The target is large ribosomal subunit protein uL22 from Pelagibacter ubique.

Target sequence: MNKKKKINRTKVDTVRSVNNNIRSSVRKLNPILKAIVGKKVDVAIRELQFSAKRITREIRKTVSSAVANAENNNQYDIDKLIVKEAYCGKKVVMKRFRPRAKGRAAPILKPYSTITIILSEAKQMESHGSKS

Starting nanobody binder, numbered sequentially: QVKLQESGGGLVQPGESLTLSCAVSVRLSNIWYLGWYRQAPGKQREMVASIFGRTNTYYLDSVKGRFTVSRDNTKNTVKLQMNSLKPEDTAIYYCNAIRLTPPGDDDYWGQGTQVTVSS

Predicted complex (target, then binder):
Amino acid sequence: MNKKKKINRTKVDTVRSVNNNIRSSVRKLNPILKAIVGKKVDVAIRELQFSAKRITREIRKTVSSAVANAENNNQYDIDKLIVKEAYCGKKVVMKRFRPRAKGRAAPILKPYSTITIILSEAKQMESHGSKS
Amino acid sequence: QVKLQESGGGLVQPGESLTLSCAVSVRLSNIWYLGWYRQAPGKQREMVASIFGRTNTYYLDSVKGRFTVSRDNTKNTVKLQMNSLKPEDTAIYYCNAIRLTPPGDDDYWGQGTQVTVSS
Repeated sequence: MNKKKKINRTKVDTVRSVNNNIRSSVRKLNPILKAIVGKKVDVAIRELQFSAKRITREIRKTVSSAVANAENNNQYDIDKLIVKEAYCGKKVVMKRFRPRAKGRAAPILKPYSTITIILSEAKQMESHGSKS
Repeated sequence: QVKLQESGGGLVQPGESLTLSCAVSVRLSNIWYLGWYRQAPGKQREMVASIFGRTNTYYLDSVKGRFTVSRDNTKNTVKLQMNSLKPEDTAIYYCNAIRLTPPGDDDYWGQGTQVTVSS
């Protein structure tokens, strides 16, 4: 059931991707995620590729997953995608069968996070006349 | 497995032109990001030009107007036309591609081709 042009035109036109298994803390992820919000996806990808950090590669892969979802929808122009939202949250890790630490039962908490990337299409970029 | 192979590098004089080619072992329609990077001795690798999606191109400021990136999906090649070459363009040039492989991607790099502009 799709397009009844009169009811709701485009408000549902966001595409998301979630990565639930990022081995990094929210503190390390947030600056990178904030830096890409609002940018066109091509700009975001170039900035993420410039960094050699493992976590930026994971963020890039999450953005790429959202682009693939948008392409499969067929209603998106991937050239016009922007990063509408990019945020992370702490993953709840309930297990702690920590191997014996040296004499003290200090918790060994390895931070895992969830990243959510939401893309939208930029406002229409109308072609002005013919296109070559 | 995706393979990238650059060609077209060489030694030229300032002001001359070269065309680099990157042969890709899979159809380009499955690749949504294609880029050219370069690395001069003692410097960090830098992006020179890229194609995102179908029409979005990017150029490093120092090469705008002189370099043109393009893709030929029928020949599975990406080209970098380099005009008005200068000694500072001397570097190893690398082809890069990102292929969508949901739920993520894979990126691939060629081995590089040397471009030398004599001073």

All structures and binding effects here are model predictions, and none is an experimental finding.

## Step 1: Y58F and L100S

The binder's Tyr58, in CDR2, rests against target Arg46, and its Leu100, in CDR3, against target Ser64 and Ala68. Do Y58F and L100S reduce binding?

Prediction: Yes, they reduce it. Phe58 keeps target Arg46 and adds Phe50, but Ser100 only grazes the target, and binder Asp105 loses its salt bridge to target Arg60. Shrinking the leucine may loosen CDR3, though neither replacement is isolated. The starting design remains the incumbent.

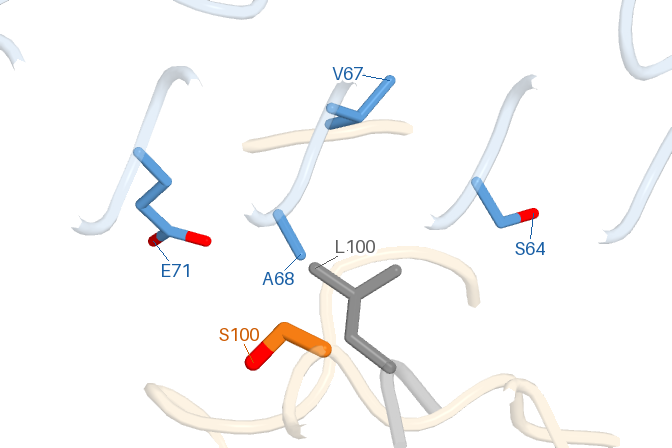
L100S near target Ser64 and Ala68, with the old side chain gray, the new one orange and target residues blue. Only one of the repeated predictions is pictured each time, with dashes for its possible hydrogen bonds; a bond that most other predictions lack is treated as absent in the text.

## Step 2: I31A and I98L

Binder Ile31, in CDR1, has no steady contact, while Ile98, in CDR3, touches target Gln49. Does the I31A/I98L variant hold onto the target as well as before?

Prediction: Yes, and even better. Ala31 brushes target Glu71 and Ile78, and Leu98 lies against Arg60. Binder Tyr33 gains contacts with target Asp42 and Arg46, including a hydrogen bond to the Asp42 backbone. Less bulk and different branching may let the loops settle more closely. Both replacements enter the incumbent.

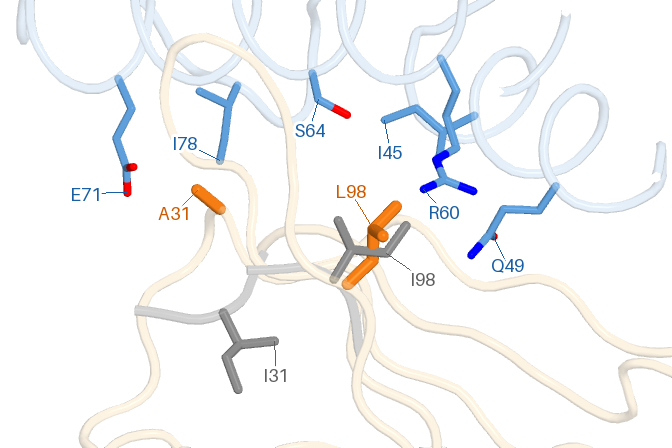
I98L and I31A with target Gln49, Arg60, Glu71 and Ile78.

## Step 3: Y33L and D105E

Binder Tyr33, in CDR1, sits against target Asp42, Ile45 and Arg46. Binder Asp105, in CDR3, forms a salt bridge with target Arg60, touches Lys61 and hydrogen-bonds to Ser64. Do Y33L and D105E help, hurt or make no difference?

Prediction: They hurt badly. Leu33 hardly reaches the target, and Glu105 keeps only target Lys61. Weakening two anchors at once probably explains the large drop. The incumbent stays.

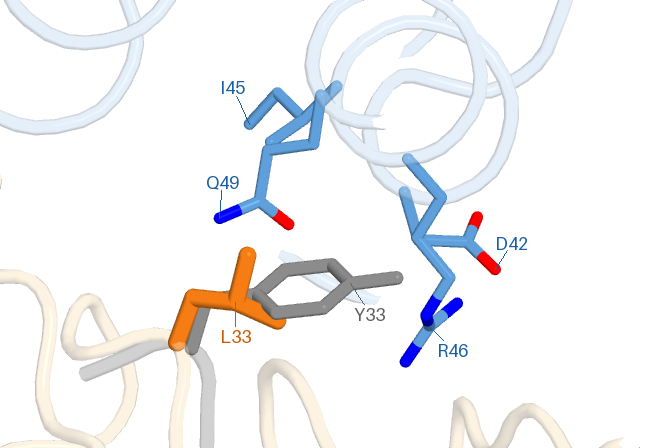
Y33L beside target Asp42, Ile45, Arg46 and Gln49.

## Step 4: R54K and G104Y

Binder Arg54, in CDR2, forms salt bridges with target Asp77 and Asp79, plus a backbone hydrogen bond to Asp79. Binder Gly104, in CDR3, skims target Lys61, Ser64 and Ser65. What do R54K and G104Y do to binding?

Prediction: They impair it severely. Lys54 keeps only the backbone bond, Tyr104 finds no steady partner, and binder Asp105 loses its bonds to target Arg60 and Ser64. Lost charge pairing, a loop distorted by the bulky ring, or both could be responsible. Neither replacement is kept.

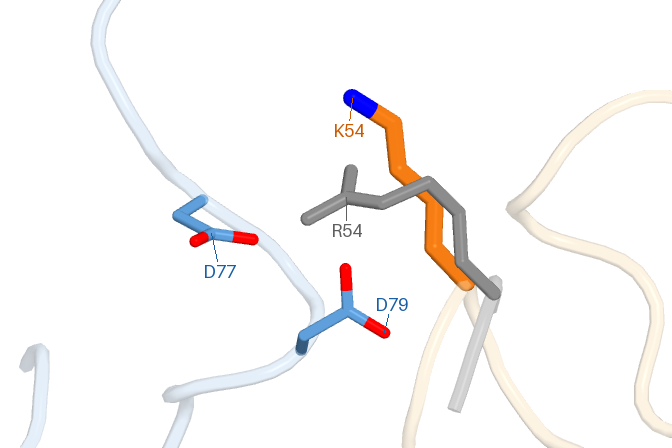
R54K with target Asp77 and Asp79.

## Step 5: Y33L

Binder Tyr33 hydrogen-bonds to the backbone of target Asp42 and touches Ile45 and Arg46. Does Y33L alone weaken binding?

Prediction: Yes, it weakens it, though less than when paired with D105E. Leu33 touches target Asp42 and Arg46 but loses Ile45 and the hydrogen bond. The tyrosine's hydroxyl and broad ring both seem useful, and the incumbent retains it.

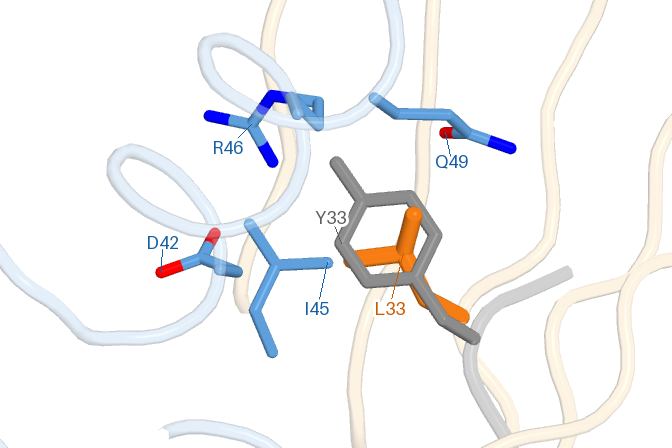
Y33L among target Asp42, Ile45, Arg46 and Gln49.

## Step 6: W32F

In the incumbent, CDR1 residue Trp32 has no steady target contact. Does the W32F variant grip as well as before?

Prediction: Yes, and better still. Phe32 has no steady contact either, but binder Asn30 now meets target Ile78 and binder Tyr33 hydrogen-bonds to target Arg46, while CDR2 loses hydrogen bonds to target Asp79. The benefit looks indirect, perhaps a resettling of CDR1 around the smaller ring. W32F is carried forward.

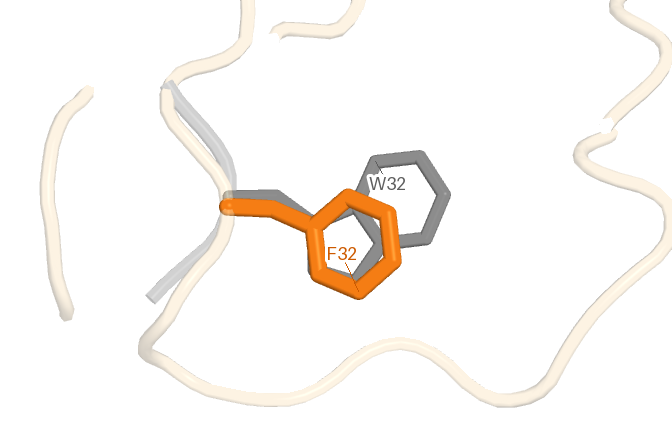
W32F, with no target residue close enough to draw.

## Step 7: T55G and P103S

Binder Thr55, in CDR2, grazes target Asp79, and Pro103, in CDR3, grazes target Lys61 and Ser65. Are T55G and P103S helpful, harmful or neutral?

Prediction: Helpful. Both new residues stay peripheral, but binder Pro102 gains a backbone hydrogen bond to target Ser65, and binder Tyr33 again lies against target Arg46. Added backbone freedom may improve the fit, though the credit cannot be divided. Both join the incumbent.

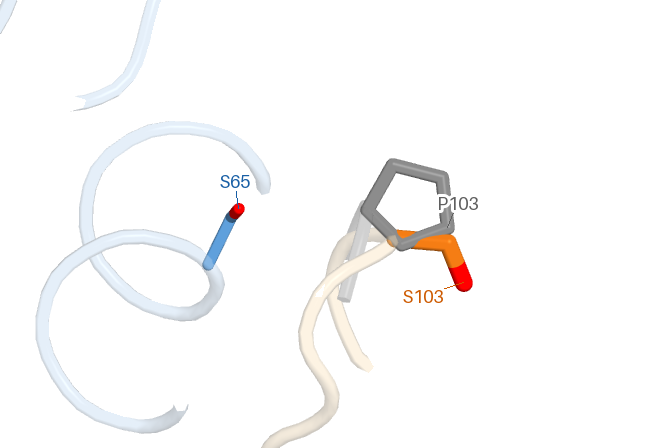
P103S next to target Ser65.

## Step 8: P102S

Binder Pro102, in CDR3, rests on target Ala68 and bonds through its backbone to Ser65. How does P102S affect binding?

Prediction: It leaves binding about unchanged. Ser102 loses target Ala68 but keeps the backbone bond, which suggests that the ring is dispensable. The incumbent stands.

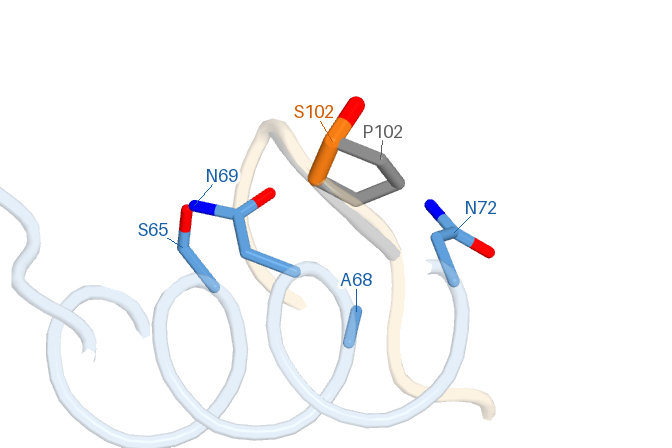
P102S with target Ser65 and Ala68.

## Step 9: N96H and G104P

In the binder's CDR3, Asn96 lightly touches target Gln49, and Gly104 skims target Lys61, Ser64 and Ser65. Do N96H and G104P lower binding?

Prediction: Yes, sharply. Both new residues make only glancing contact. Binder Asp106 takes over target Arg60 from binder Asp105, and the hydrogen bonds to target Ser65 and the Asp42 backbone vanish. Proline may force CDR3 into another shape, though histidine could contribute. Both are discarded.

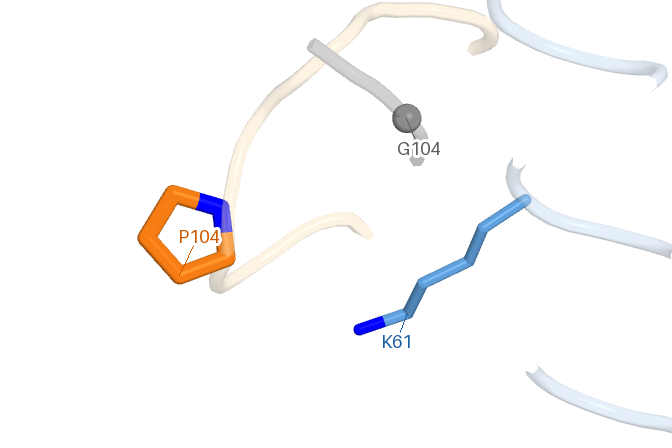
G104P near target Lys61, with the old binder laid onto the new pose.

## Step 10: L98I and D105E

Binder Leu98 lies against target Arg60, and binder Asp105 engages target Arg60, Lys61 and Ser64. Does the L98I/D105E variant hold on as well as the incumbent?

Prediction: No, it holds on less well. Ile98 shifts to target Gln49, while Glu105 preserves the salt bridge and hydrogen bond. Together with step 2, this hints that leucine fits position 98 better, but the longer acid may also carry a cost. Neither is adopted.

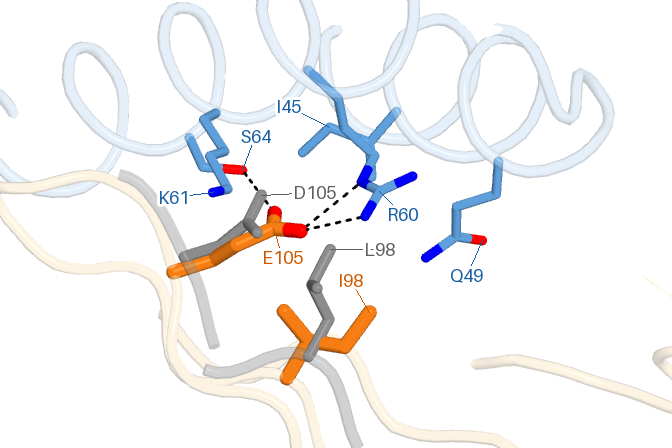
D105E and L98I with target Gln49, Arg60, Lys61 and Ser64.

## Step 11: P102L

Binder Pro102 contacts target Ser65 and Ala68. Does P102L help, hurt or prove neutral?

Prediction: It is roughly neutral. Leu102 keeps both contacts and adds target Asn69. As with serine, the backbone bond survives, and it probably matters more than the side chain. The incumbent keeps proline.

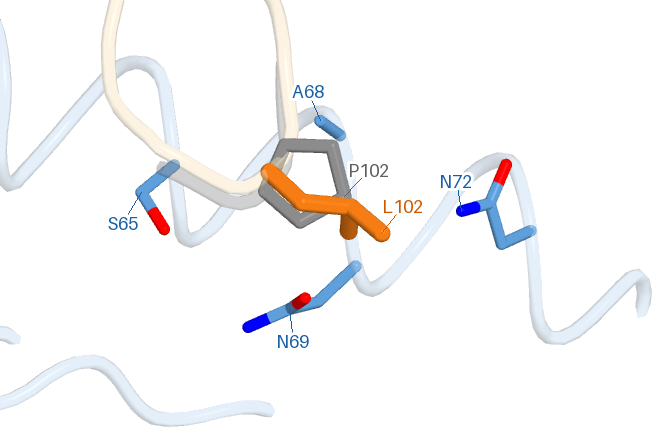
P102L beside target Ser65, Ala68 and Asn69.

## Step 12: Y33K and F52K

Binder Tyr33 hydrogen-bonds to target Asp42 and Arg46. Binder Phe52, in CDR2, nestles against target Val41, Asp42, Val67 and Ile78. What do Y33K and F52K do to binding?

Prediction: They impair it greatly, and the binder cannot be placed reliably. Lysines probably suit neither the largely hydrophobic patch nor the positive charge of target Arg46. Both aromatic residues stay.

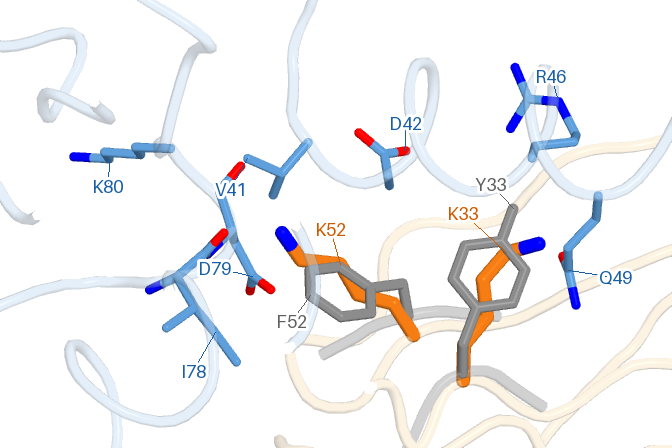
F52K and Y33K near target Val41, Asp42, Arg46 and Ile78, with the variant laid onto the earlier design's pose.

## Step 13: R54K and S103N

Binder Arg54 now holds target Asp79 only through a backbone hydrogen bond, and binder Ser103 brushes target Ser65. Do R54K and S103N reduce binding?

Prediction: No, binding holds about level. Lys54 and Asn103 reproduce those contacts. This casts suspicion on G104Y in step 4, although Arg54 then had salt bridges to lose. The incumbent is unchanged.

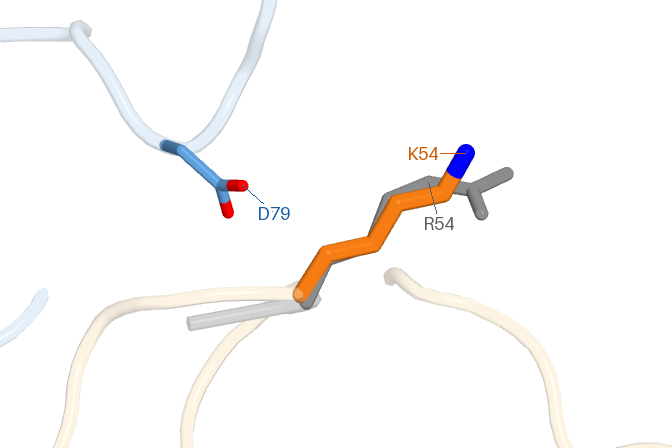
R54K beside target Asp79.

## Step 14: G53K and L100S

Binder Gly53, in CDR2, grazes target Asp79, while binder Leu100 rests on target Ser64 and Val67. Does the G53K/L100S variant cling as well as before?

Prediction: No, far less well, and no dependable binding arrangement emerges. Lysine may crowd CDR2 while serine removes hydrophobic contact, but their effects cannot be separated. Both are dropped.

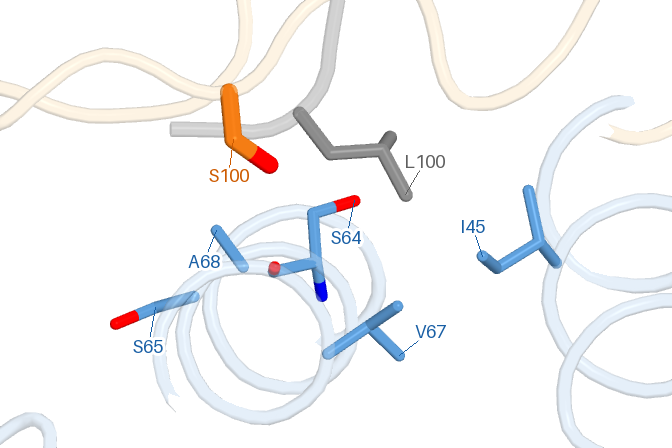
L100S near target Ser64 and Val67, with the variant laid onto the earlier design's pose.

## Step 15: L100M and G104P

Binder Leu100 touches target Ser64 and Val67, and binder Gly104 lies just off target Lys61, Ser64 and Ser65. Are L100M and G104P a help, a hindrance or neutral?

Prediction: A hindrance. Met100 adds target Ile45, and Pro104 makes a backbone bond to Lys61. Yet the hydrogen bonds to target Ser65 and the Asp42 backbone disappear, as in step 9, making the shared proline the likelier cause. The incumbent stays.

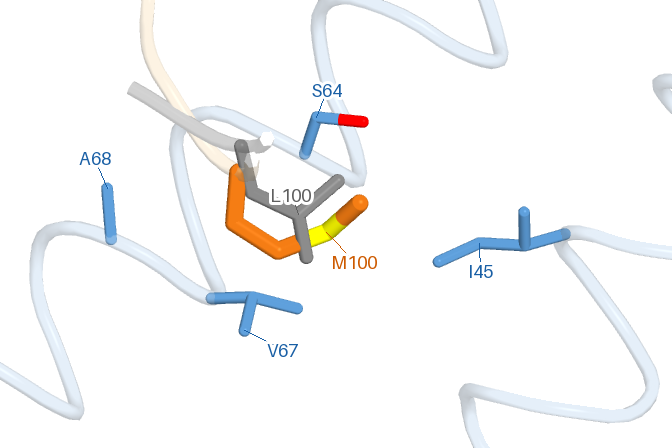
L100M with target Ile45, Ser64 and Val67.

## Step 16: L98Q

Binder Leu98 leans on target Arg60. What effect does L98Q have on binding?

Prediction: It impairs binding. Gln98 gives up target Arg60 for a hydrogen bond to Gln49. An amide that also bonds well with water may gain less than leucine does against the arginine's long side chain. Leucine is retained.

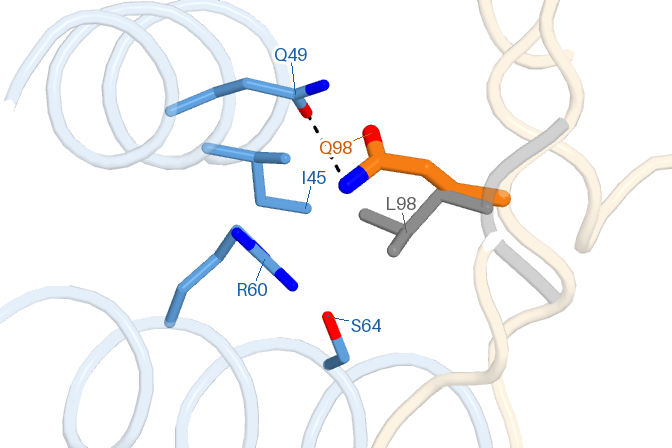
L98Q with target Gln49 and Arg60.

## Step 17: A31F

Binder Ala31 just reaches target Glu71 and Ile78. Does A31F diminish binding?

Prediction: Yes, greatly. Phe31 finds no steady contact, and binder Tyr33 and Asn56 both lose hold of target Asp42. The large ring probably displaces CDR1, so alanine stays.

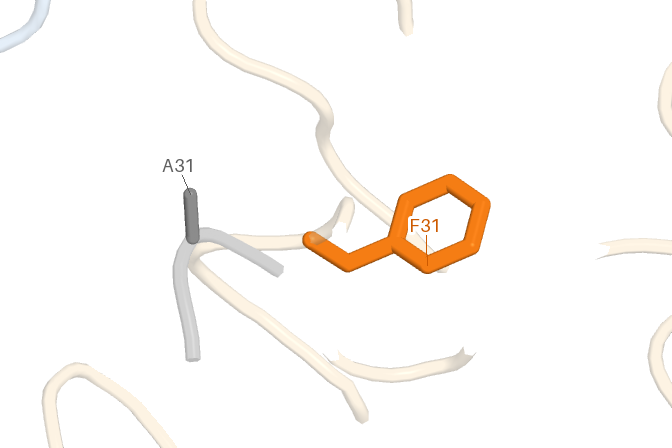
A31F, with the old binder laid onto the new pose and no target residue close enough to draw.

## What the predictions favor

The best design comes from step 7 and carries I31A, W32F, T55G, I98L and P103S. It is predicted to bind far better than the start, with a confidently modelled interface.

Final sequence: QVKLQESGGGLVQPGESLTLSCAVSVRLSNAFYLGWYRQAPGKQREMVASIFGRGNTYYLDSVKGRFTVSRDNTKNTVKLQMNSLKPEDTAIYYCNALRLTPSGDDDYWGQGTQVTVSS

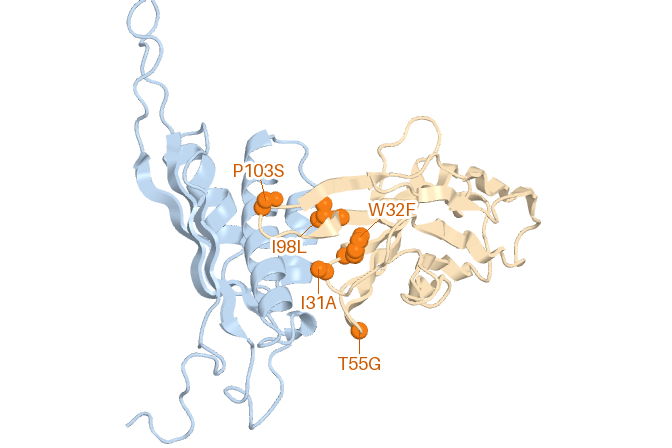
The final complex, with the target pale blue, the binder pale orange and side chains that differ from the start as orange spheres.

Against this mostly helical surface, the predictions favor tyrosine at binder position 33, bonding to target Asp42 and Arg46, and phenylalanine at 52, covering target Val41, Val67 and Ile78. Binder Met47 and Tyr58 also flank target Arg46, while binder Arg54 and Asn56 hold target Asp79 through bonds involving backbone atoms. In CDR3, they favor leucine at 98 against target Arg60, leucine at 100 against target Ser64 and Val67, and aspartate at 105 for target Arg60 and Ser64, though the evidence for 52, 100 and 105 comes from paired replacements.

Around these anchors, the modelled binder does best with alanine at 31, phenylalanine at 32 and glycine at 53, 55 and 104. Position 102 tolerates varied side chains, with its backbone bond to target Ser65 intact. The predictions argue against bulk at 31, glutamine at 98 and loss of the tyrosine at 33 and, less directly, against lysine at 52 or 53, serine at 100, and proline or tyrosine at 104.